# Minibinder design against a DUF3833 family protein

The target was a DUF3833 family protein from an Alphaproteobacteria bacterium. Its binding site was a set of strands and adjoining loops that mixed hydrophobic side chains with polar groups.

Target sequence: MLPARPVLLLTGAVLAGCASMPDIPKPPPPKKLVLEQALTGRLLAEGAFVNSLTGGETRLNVLIDGTWEGQVLTLVEDFTYDGGLTERKTWRLTKTAEGIYSGTREDVIGAADVRQDGDGVRLDYRVTLDTGLGPIAVRFQDLLTLNADGSVENAAVVSKWGLKIGRVHLTMRPQKR

Starting minibinder, 79 residues: DIEEKKRKLIRLIEFLIMFYYFVDGPFDSEEDRLRRRGGDDDEVEKIIRRIRRRMKKILKEMVEFLRRLLRELDEEEEQ

Structure prediction before any mutation:
């Protein structure tokens, strides 16, 4: 029979006490997220979109190839959604001052406002959605935070007219930490 | 006031388009739901899918109708 799991499984078995620790251990304090350091290289983002109007949840994966050249962080994102739909979108984040970037992407109206906020990074931008009945613009407000293990959390609120219509949560992990 | 009526109509159109886009969940697919259920032919799920399709058709027709009204208001203003 298949031995169940890698080395981590054996550690989990020793930690029967993990099941007895419902309280989350305090994580180390997060380090300041520096985009061009954390998002350069290959990353796999995994997570979901939650539709606030219907309660529906859609899983998605994003394969990210990030490069930093000349004050521009380029993120080539290959999206895969449940149902097999794929698409590619490319962020270009131009650093214009310490902790300040201006971002562009194919579906972003104008420029994204990207700013360091404490240890995290916030993005604020509008996206044109192709609905099949015509375009509508929606607002995304993202918060990126760096975890101690080098992964990056992305939590976003999607809104129209101040009404929250959805949420995104992705965890971006370097391939081969 | 014609301009205010036009603004309200535009907002209503955008609201209906938003519902049209989100009624199924923009990233959700029927194939993934069936895969998760092991391909069972759930009678309740079939009814829900039929209702969703009918809702989308109705929303599309409402948007098209409201766009015609908006064009008529534009033409009256240009007199």
């Amino acid at each position: 029979m298949l031995p169940a799991r890698p080395v981590l499984l054996l550690t989990g078995a020793v930690l029967a006490g993990c099941a007895s620790m419902p309280d989350i251990p305090k994580p180390p304090p997060p380090k300041k997220l520096v985009l061009e350091q954390a998002l350069t290289g290959r990353l796999l983002a995994e997570g979901a979109f939650v539709n606030s109007l219907t309660g529906g949840e859609t899983r998605l994966n994003v394969l990210i190839d990030g490069t930093w050249e000349g004050q521009v962080l380029t993120l080539v994102e290959d999206f895969t959604y449940d149902g097999g739909l794929t698409e590619r979108k490319t962020w270009r984040l131009t650093k214009t001052a310490e902790g300040i970037y201006s971002g562009t992407r194919e579906d972003v109206i104008g420029a994204a406002d990207v700013r360091q906020d404490g240890d995290g990074v916030r993005l604020d931008y509008r996206v044109t959605l192709d609905t099949g009945l015509g375009p509508i613009a929606v607002r995304f407000q993202d918060l990126l935070t760096l975890n101690a293990d080098g992964s990056v959390e992305n939590a976003a609120v999607v809104s129209k007219w101040g009404l929250k219509i959805g949420r995104v949560h992705l965890t971006m992990r370097p391939q081969k930490r | 006031d014609i301009e205010e009526k036009k603004r309200k109509l535009i907002r209503l159109i955008e609201f209906l388009i938003m519902f049209y886009y989100f009624v199924d969940g923009p990233f959700d697919s029927e194939e993934d739901r069936l895969r998760r259920r092991g391909g069972d032919d759930d009678e309740v799920e079939k009814i829900i899918r039929r209702i969703r399709r009918r809702m989308k058709k109705i929303l599309k027709e409402m948007v098209e109708f409201l766009r015609r009204l908006l064009r008529e208001l534009d033409e009256e203003e240009e007199q």

All structures and outcomes here reflect a computed view of the interface, and none was measured in a lab.

In the starting model, binder helix 1 lay against target L129, T131, L133, I136, K160, W161 and I165. The following loop and helix 2 reached target F49, T58, Y81 and D82, while helix 3 met target L133. Each variant was built on and compared with the best design so far, called the template. All mutations were in the binder.

1. Predicted binding strength for the R11M+Y21S+R36H variant seemed lower than for the template. Binder Y21, in helix 1, had rested against target L129 and T131, whereas R11 and R36 had only grazed target W161 and D82, respectively. The variant could not be placed reliably on the target. A small polar serine may have suited the partly hydrophobic surface poorly, but its effect could not be separated from the other mutations.

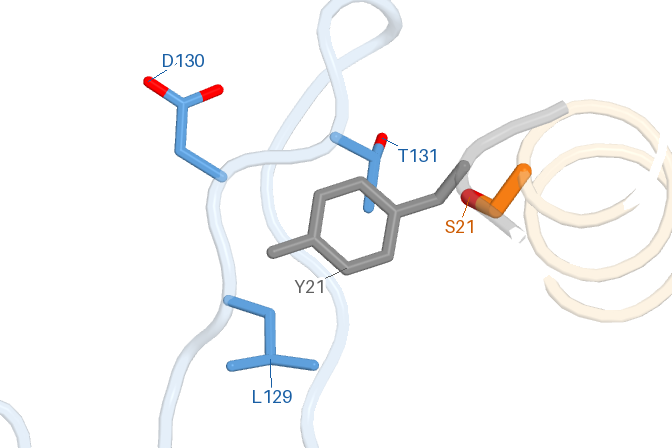
Y21S beside target L129, D130 and T131, with the old side chain in gray, the new one in orange and target residues in blue. Here and below, any dashes link polar atoms that lie close in one sampled model; some don't hold up in repeat predictions, and the text doesn't count them.

2. E14L+R67F left the binder's modelled hold on the target looser than the template's. Binder E14, in helix 1, had formed a salt bridge with target K160 and leaned on W161. Binder R67, in helix 3, had hydrogen-bonded to the backbone of target L133. No dependable pose emerged, plausibly because leucine and phenylalanine side chains cannot make either polar interaction.

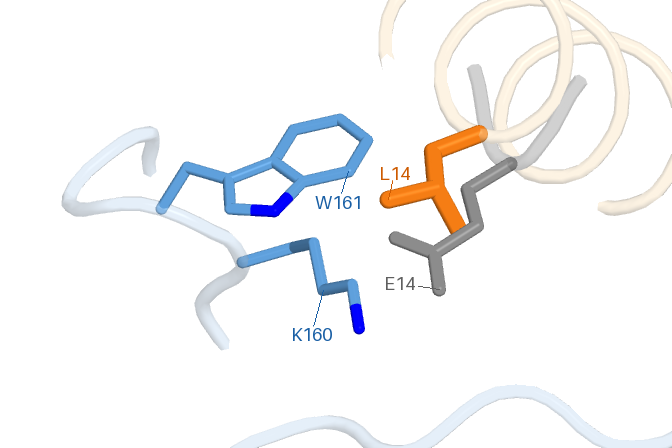
E14L with target K160 and W161, the variant overlaid on the template's pose.

3. Carrying M18K+S29A, the binder was predicted to interact with the target more weakly than the template did. Binder M18, in helix 1, had nestled among target I136, K160 and I165, while S29, in helix 2, had just brushed target D82 and G83. The new binding geometry was uncertain. A likely cost was putting a positive charge against hydrophobic side chains and next to another lysine.

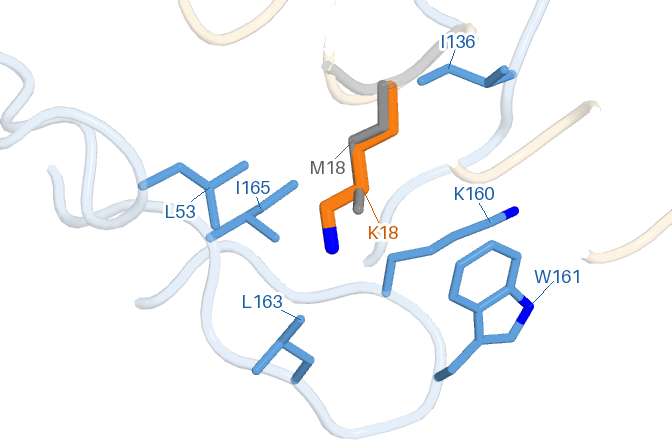
M18K among target L53, I136, K160, W161 and I165.

4. Computed binding after E14R+S29L was worse than that of the template. Arginine reversed the charge of binder E14, the partner of target K160, and leucine replaced a serine with only marginal contacts. The model gave no trustworthy placement, so repulsion from K160 remained an inference. Loss of the salt bridge would fit both this result and variant 2.

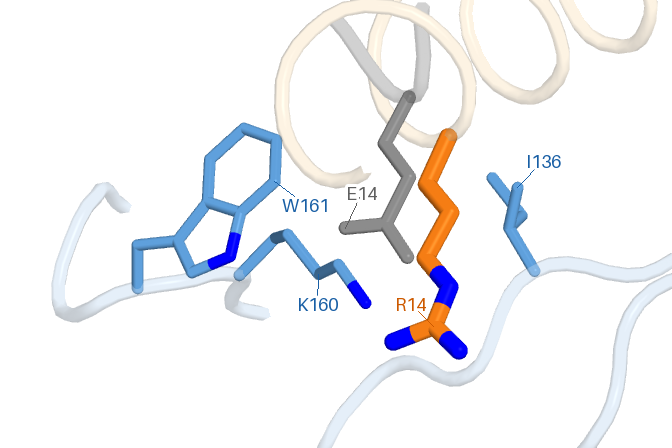
E14R near target I136, K160 and W161.

5. The Y21R+F22Y+R36T variant appeared lower in predicted binding strength than the template. Binder F22, in helix 1, had sat against target F49, L53, L129 and I165, with a backbone hydrogen bond to N51. Its neighbor Y21 had covered target L129 and T131, and binder R36 had made little contact. The variant found no convincing pose. Adding a charge and a hydroxyl to this largely nonpolar patch may have been unfavorable.

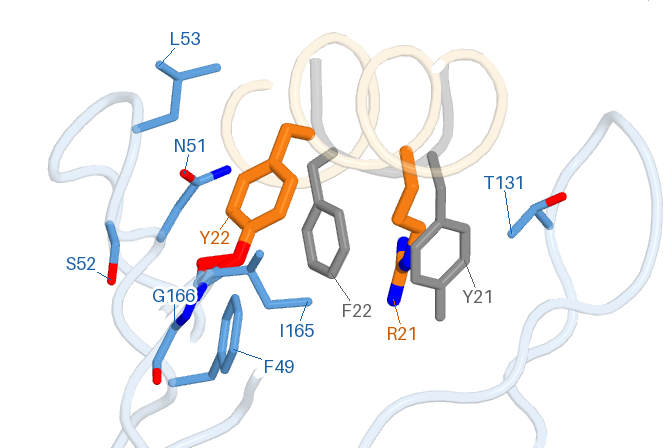
F22Y and Y21R with target F49, N51, L53, T131 and I165.

6. R11E+E14I+P26N loosened the predicted grip on the target relative to the template. Binder R11 had skimmed target W161, E14 had paired with target K160, and loop residue P26 had lain against target F49. The new contacts could not be assigned with confidence. Once again a variant without E14 fared worse, which supported a role for the salt bridge, although each had carried other mutations too.

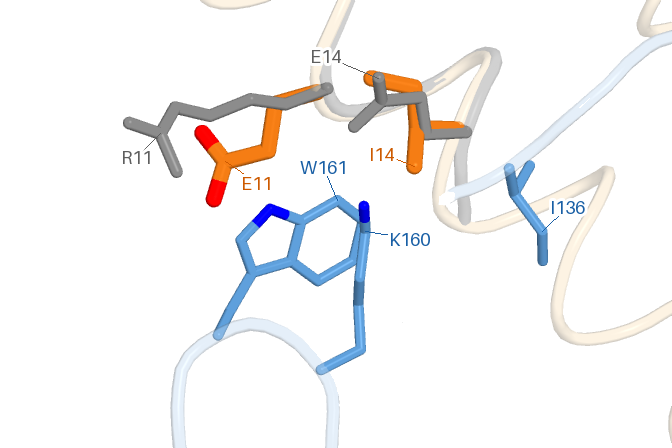
E14I and R11E near target I136, K160 and W161.

7. With I17M+F22S, the binder formed a modelled interaction stronger than the template's. In helix 1, I17 had contacted target T131, L133 and I136, and M17 now met T131, L133 and G134. Binder S22 gave up the phenylalanine's hydrophobic contacts and hydrogen-bonded to target N51. The pose shifted, suggesting that a smaller residue at 22, a more flexible one at 17, or both let the helix settle differently. This variant became the template.

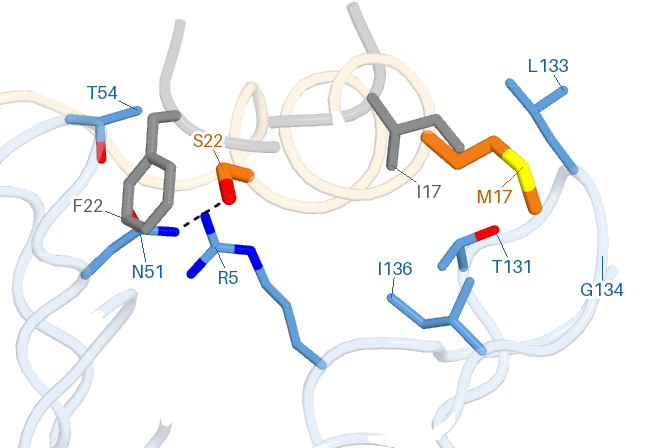
F22S and I17M with target N51, T54, T131, L133, G134 and I136.

8. Binding after M18I+V63E was expected to be worse than that of the template, which was retained. Binder I18 kept the methionine's contacts with target I136, K160 and I165 and added W161. In helix 3, E63 lay against target L133, as valine had. The pose moved: binder E14 gained a hydrogen bond to target W161 and binder P26 reached target T54, but binder R67 lost its bond to the L133 backbone. That loss, or a carboxylate beside leucine, may have outweighed the gains.

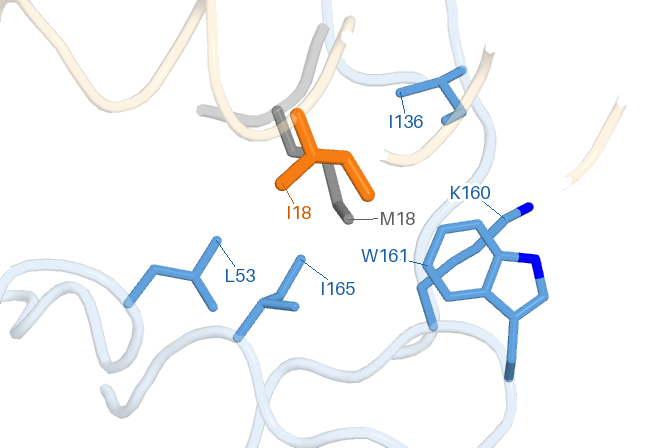
M18I among target L53, I136, K160, W161 and I165.

9. Predicted binding strength for Y21A+G25S seemed higher than for the template. Binder A21 still touched target T131 but no longer reached L129, and loop position 25 had no lasting target contact before or after. The contacts did not explain the gain. Alanine is small, nonpolar and favorable in helices, which might distinguish it from the serine and arginine tried at 21. Both mutations were carried forward.

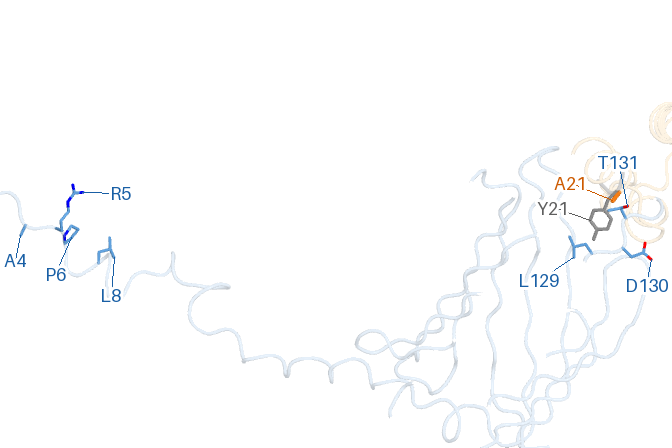
Y21A with target L129, D130 and T131 and the N-terminal residues A4, R5, P6 and L8.

10. M17V+Y20A+A21T left the computed hold on the target far looser than the template's. In the template, binder M17 had spanned target T131, L133, G134 and I136, binder Y20 had covered target G132 and L133, and binder A21 had met target T131. No reliable arrangement was found for the variant. Shortening 17 and 20 together probably removed much of the surface facing this target loop, and the beta-branched valine and threonine may also have destabilized helix 1.

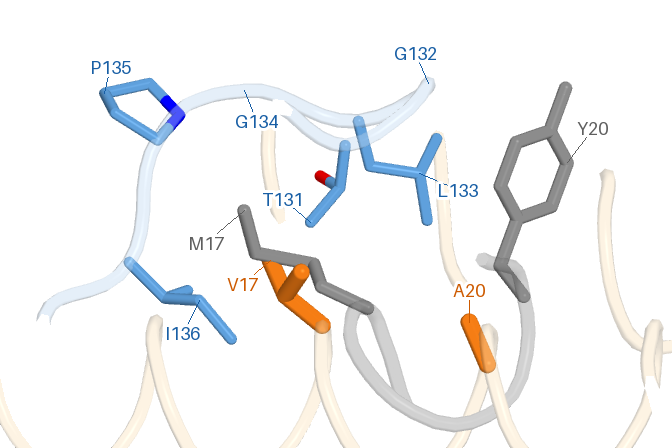
M17V and Y20A along the target segment from T131 to I136.

11. Carrying R11F+M17Q+P26A, the binder made a predicted interaction that roughly matched the template's. Binder F11 rested on target W161, as arginine had. Binder Q17 stayed against target T131 and L133, trading the methionine's other packing for hydrogen bonds to the backbone of L133, G134 and P135. The pose shifted, binder E14 lost its packing against W161, and A26 lacked the proline's faint contact with target D82. Gains and losses may have cancelled, and the mutations were not kept.

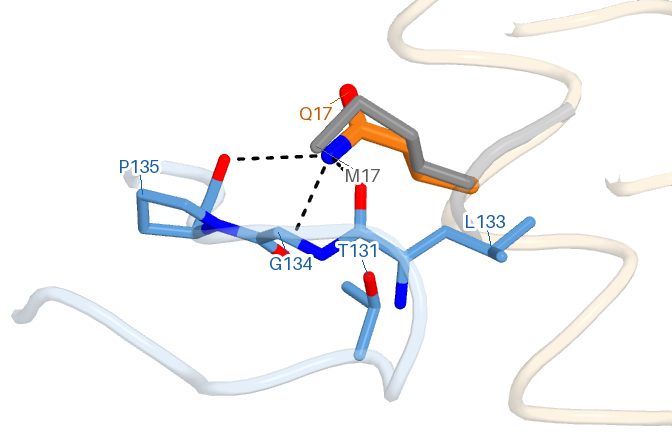
M17Q beside target T131, L133, G134 and P135.

12. Modelled binding after Y20G+F27R+R67Y was far worse than that of the template. Binder Y20 had lain over target G132 and L133, and R67 had bonded to the L133 backbone, while binder F27 by then had no consistent contact. The variant's position on the target was unresolved. As in variant 10, a large drop accompanied the loss of Y20 together with another partner of L133, suggesting that this target loop was a main anchor.

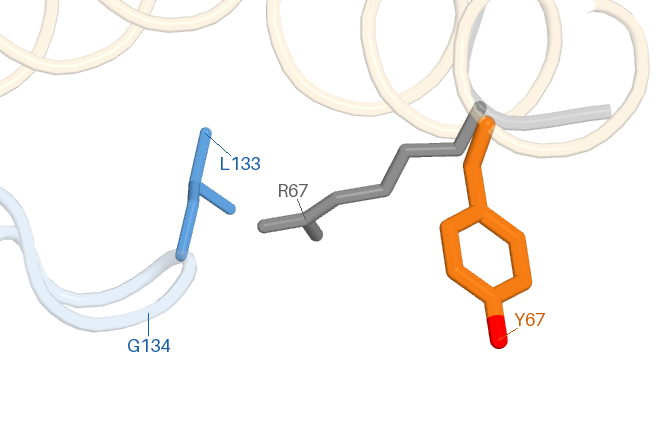
R67Y near target L133 and G134.

13. The M18L+F19M+F27N variant came out higher in predicted binding strength than the template. Binder M18 had contacted target I136, K160 and W161, whereas L18 sat among L53, I136 and I165. Binder M19 lost the phenylalanine's glancing contact with target T54, and binder N27 lightly met target G56 and E57. Leucine's fit to an aliphatic patch was the likeliest reason, since it lacks lysine's charge and branches farther from the backbone than isoleucine, but it was not tested alone. All three mutations entered the template.

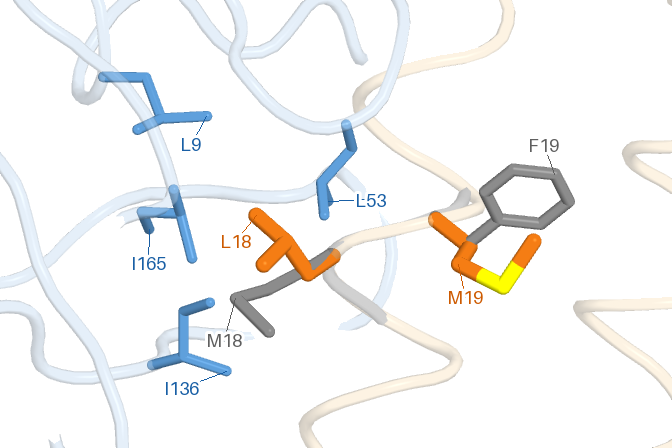
M18L and F19M with target L9, L53, I136 and I165.

14. F15A+E30L+D32K made the binder's expected hold tighter than the template's. In helix 1, A15 still contacted target W161 despite losing the ring. In helix 2, position 30 remained without a stable contact, and K32 came just within reach of target G55. Elsewhere, binder S25 gained hydrogen bonds to target N51 and T54 and settled against T54. The benefit may thus have been indirect, through better seating of the binder loop, and could not be assigned to one mutation. The whole set was kept.

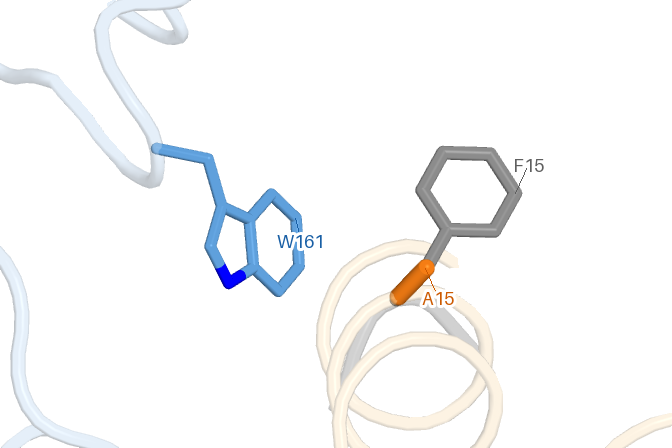
F15A next to target W161.

15. With K5A+D24P, the computed interaction was weaker than that of the template, and the pair was dropped. Neither binder position 5, in helix 1, nor 24, in the loop, held a regular target contact before or after. Yet the pose shifted, and although binder L18 gained contact with target W161, binder S25 lost its hydrogen bonds to target N51 and T54 and its packing against T54. Proline restricts the backbone and may have pulled the neighboring serine out of position.

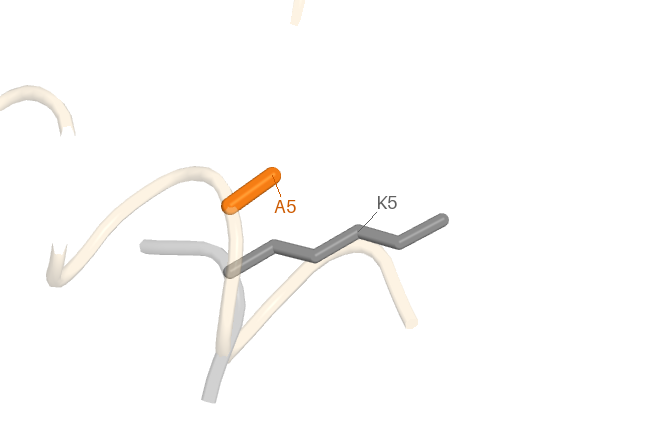
K5A, with no target residue near enough to be drawn.

The best design overall was variant 14, predicted to bind far better than the start and with a confidently modelled interface. It carried F15A+I17M+M18L+F19M+Y21A+F22S+G25S+F27N+E30L+D32K.

Final sequence: DIEEKKRKLIRLIEALMLMYASVDSPNDSLEKRLRRRGGDDDEVEKIIRRIRRRMKKILKEMVEFLRRLLRELDEEEEQ

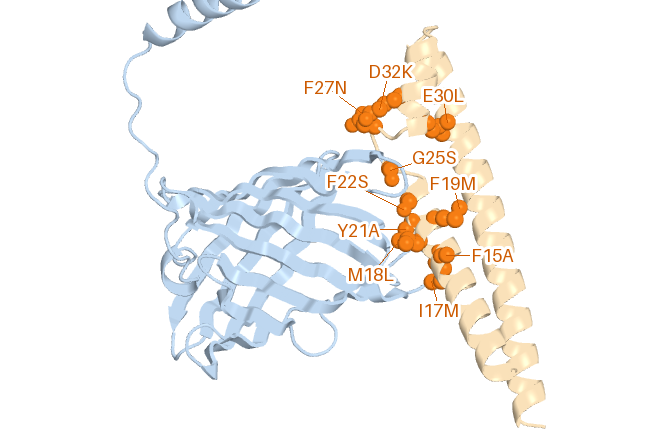
The final complex, with the target in pale blue, the binder in pale orange and side chains that differ from the start as orange spheres.

The predictions favored a binder that enclosed the target loop around L133, using an aromatic Y20, a hydrophobic V63, the long side chain of K60 and a hydrogen bond from R67. A long, flexible residue suited binder position 17, where methionine was kept and glutamine appeared tolerable. The favored designs also had an acidic E14 facing target K160 and leucine at 18 against target L53, I136 and I165. Small residues served elsewhere: alanine at 15 and 21 against target W161 and T131, and serine at 22 and 25 for hydrogen bonding around target N51 and T54. Binder P26 and S29 added backbone hydrogen bonds to target E57 and T54, respectively.

The predictions disfavored variants that replaced binder E14 or R67, cut back Y20, put a charge at 18 or 63, placed a polar or charged residue in place of the tyrosine or alanine at 21, or introduced proline at 24. Because mutations always came in groups, these preferences for single positions remained inferences.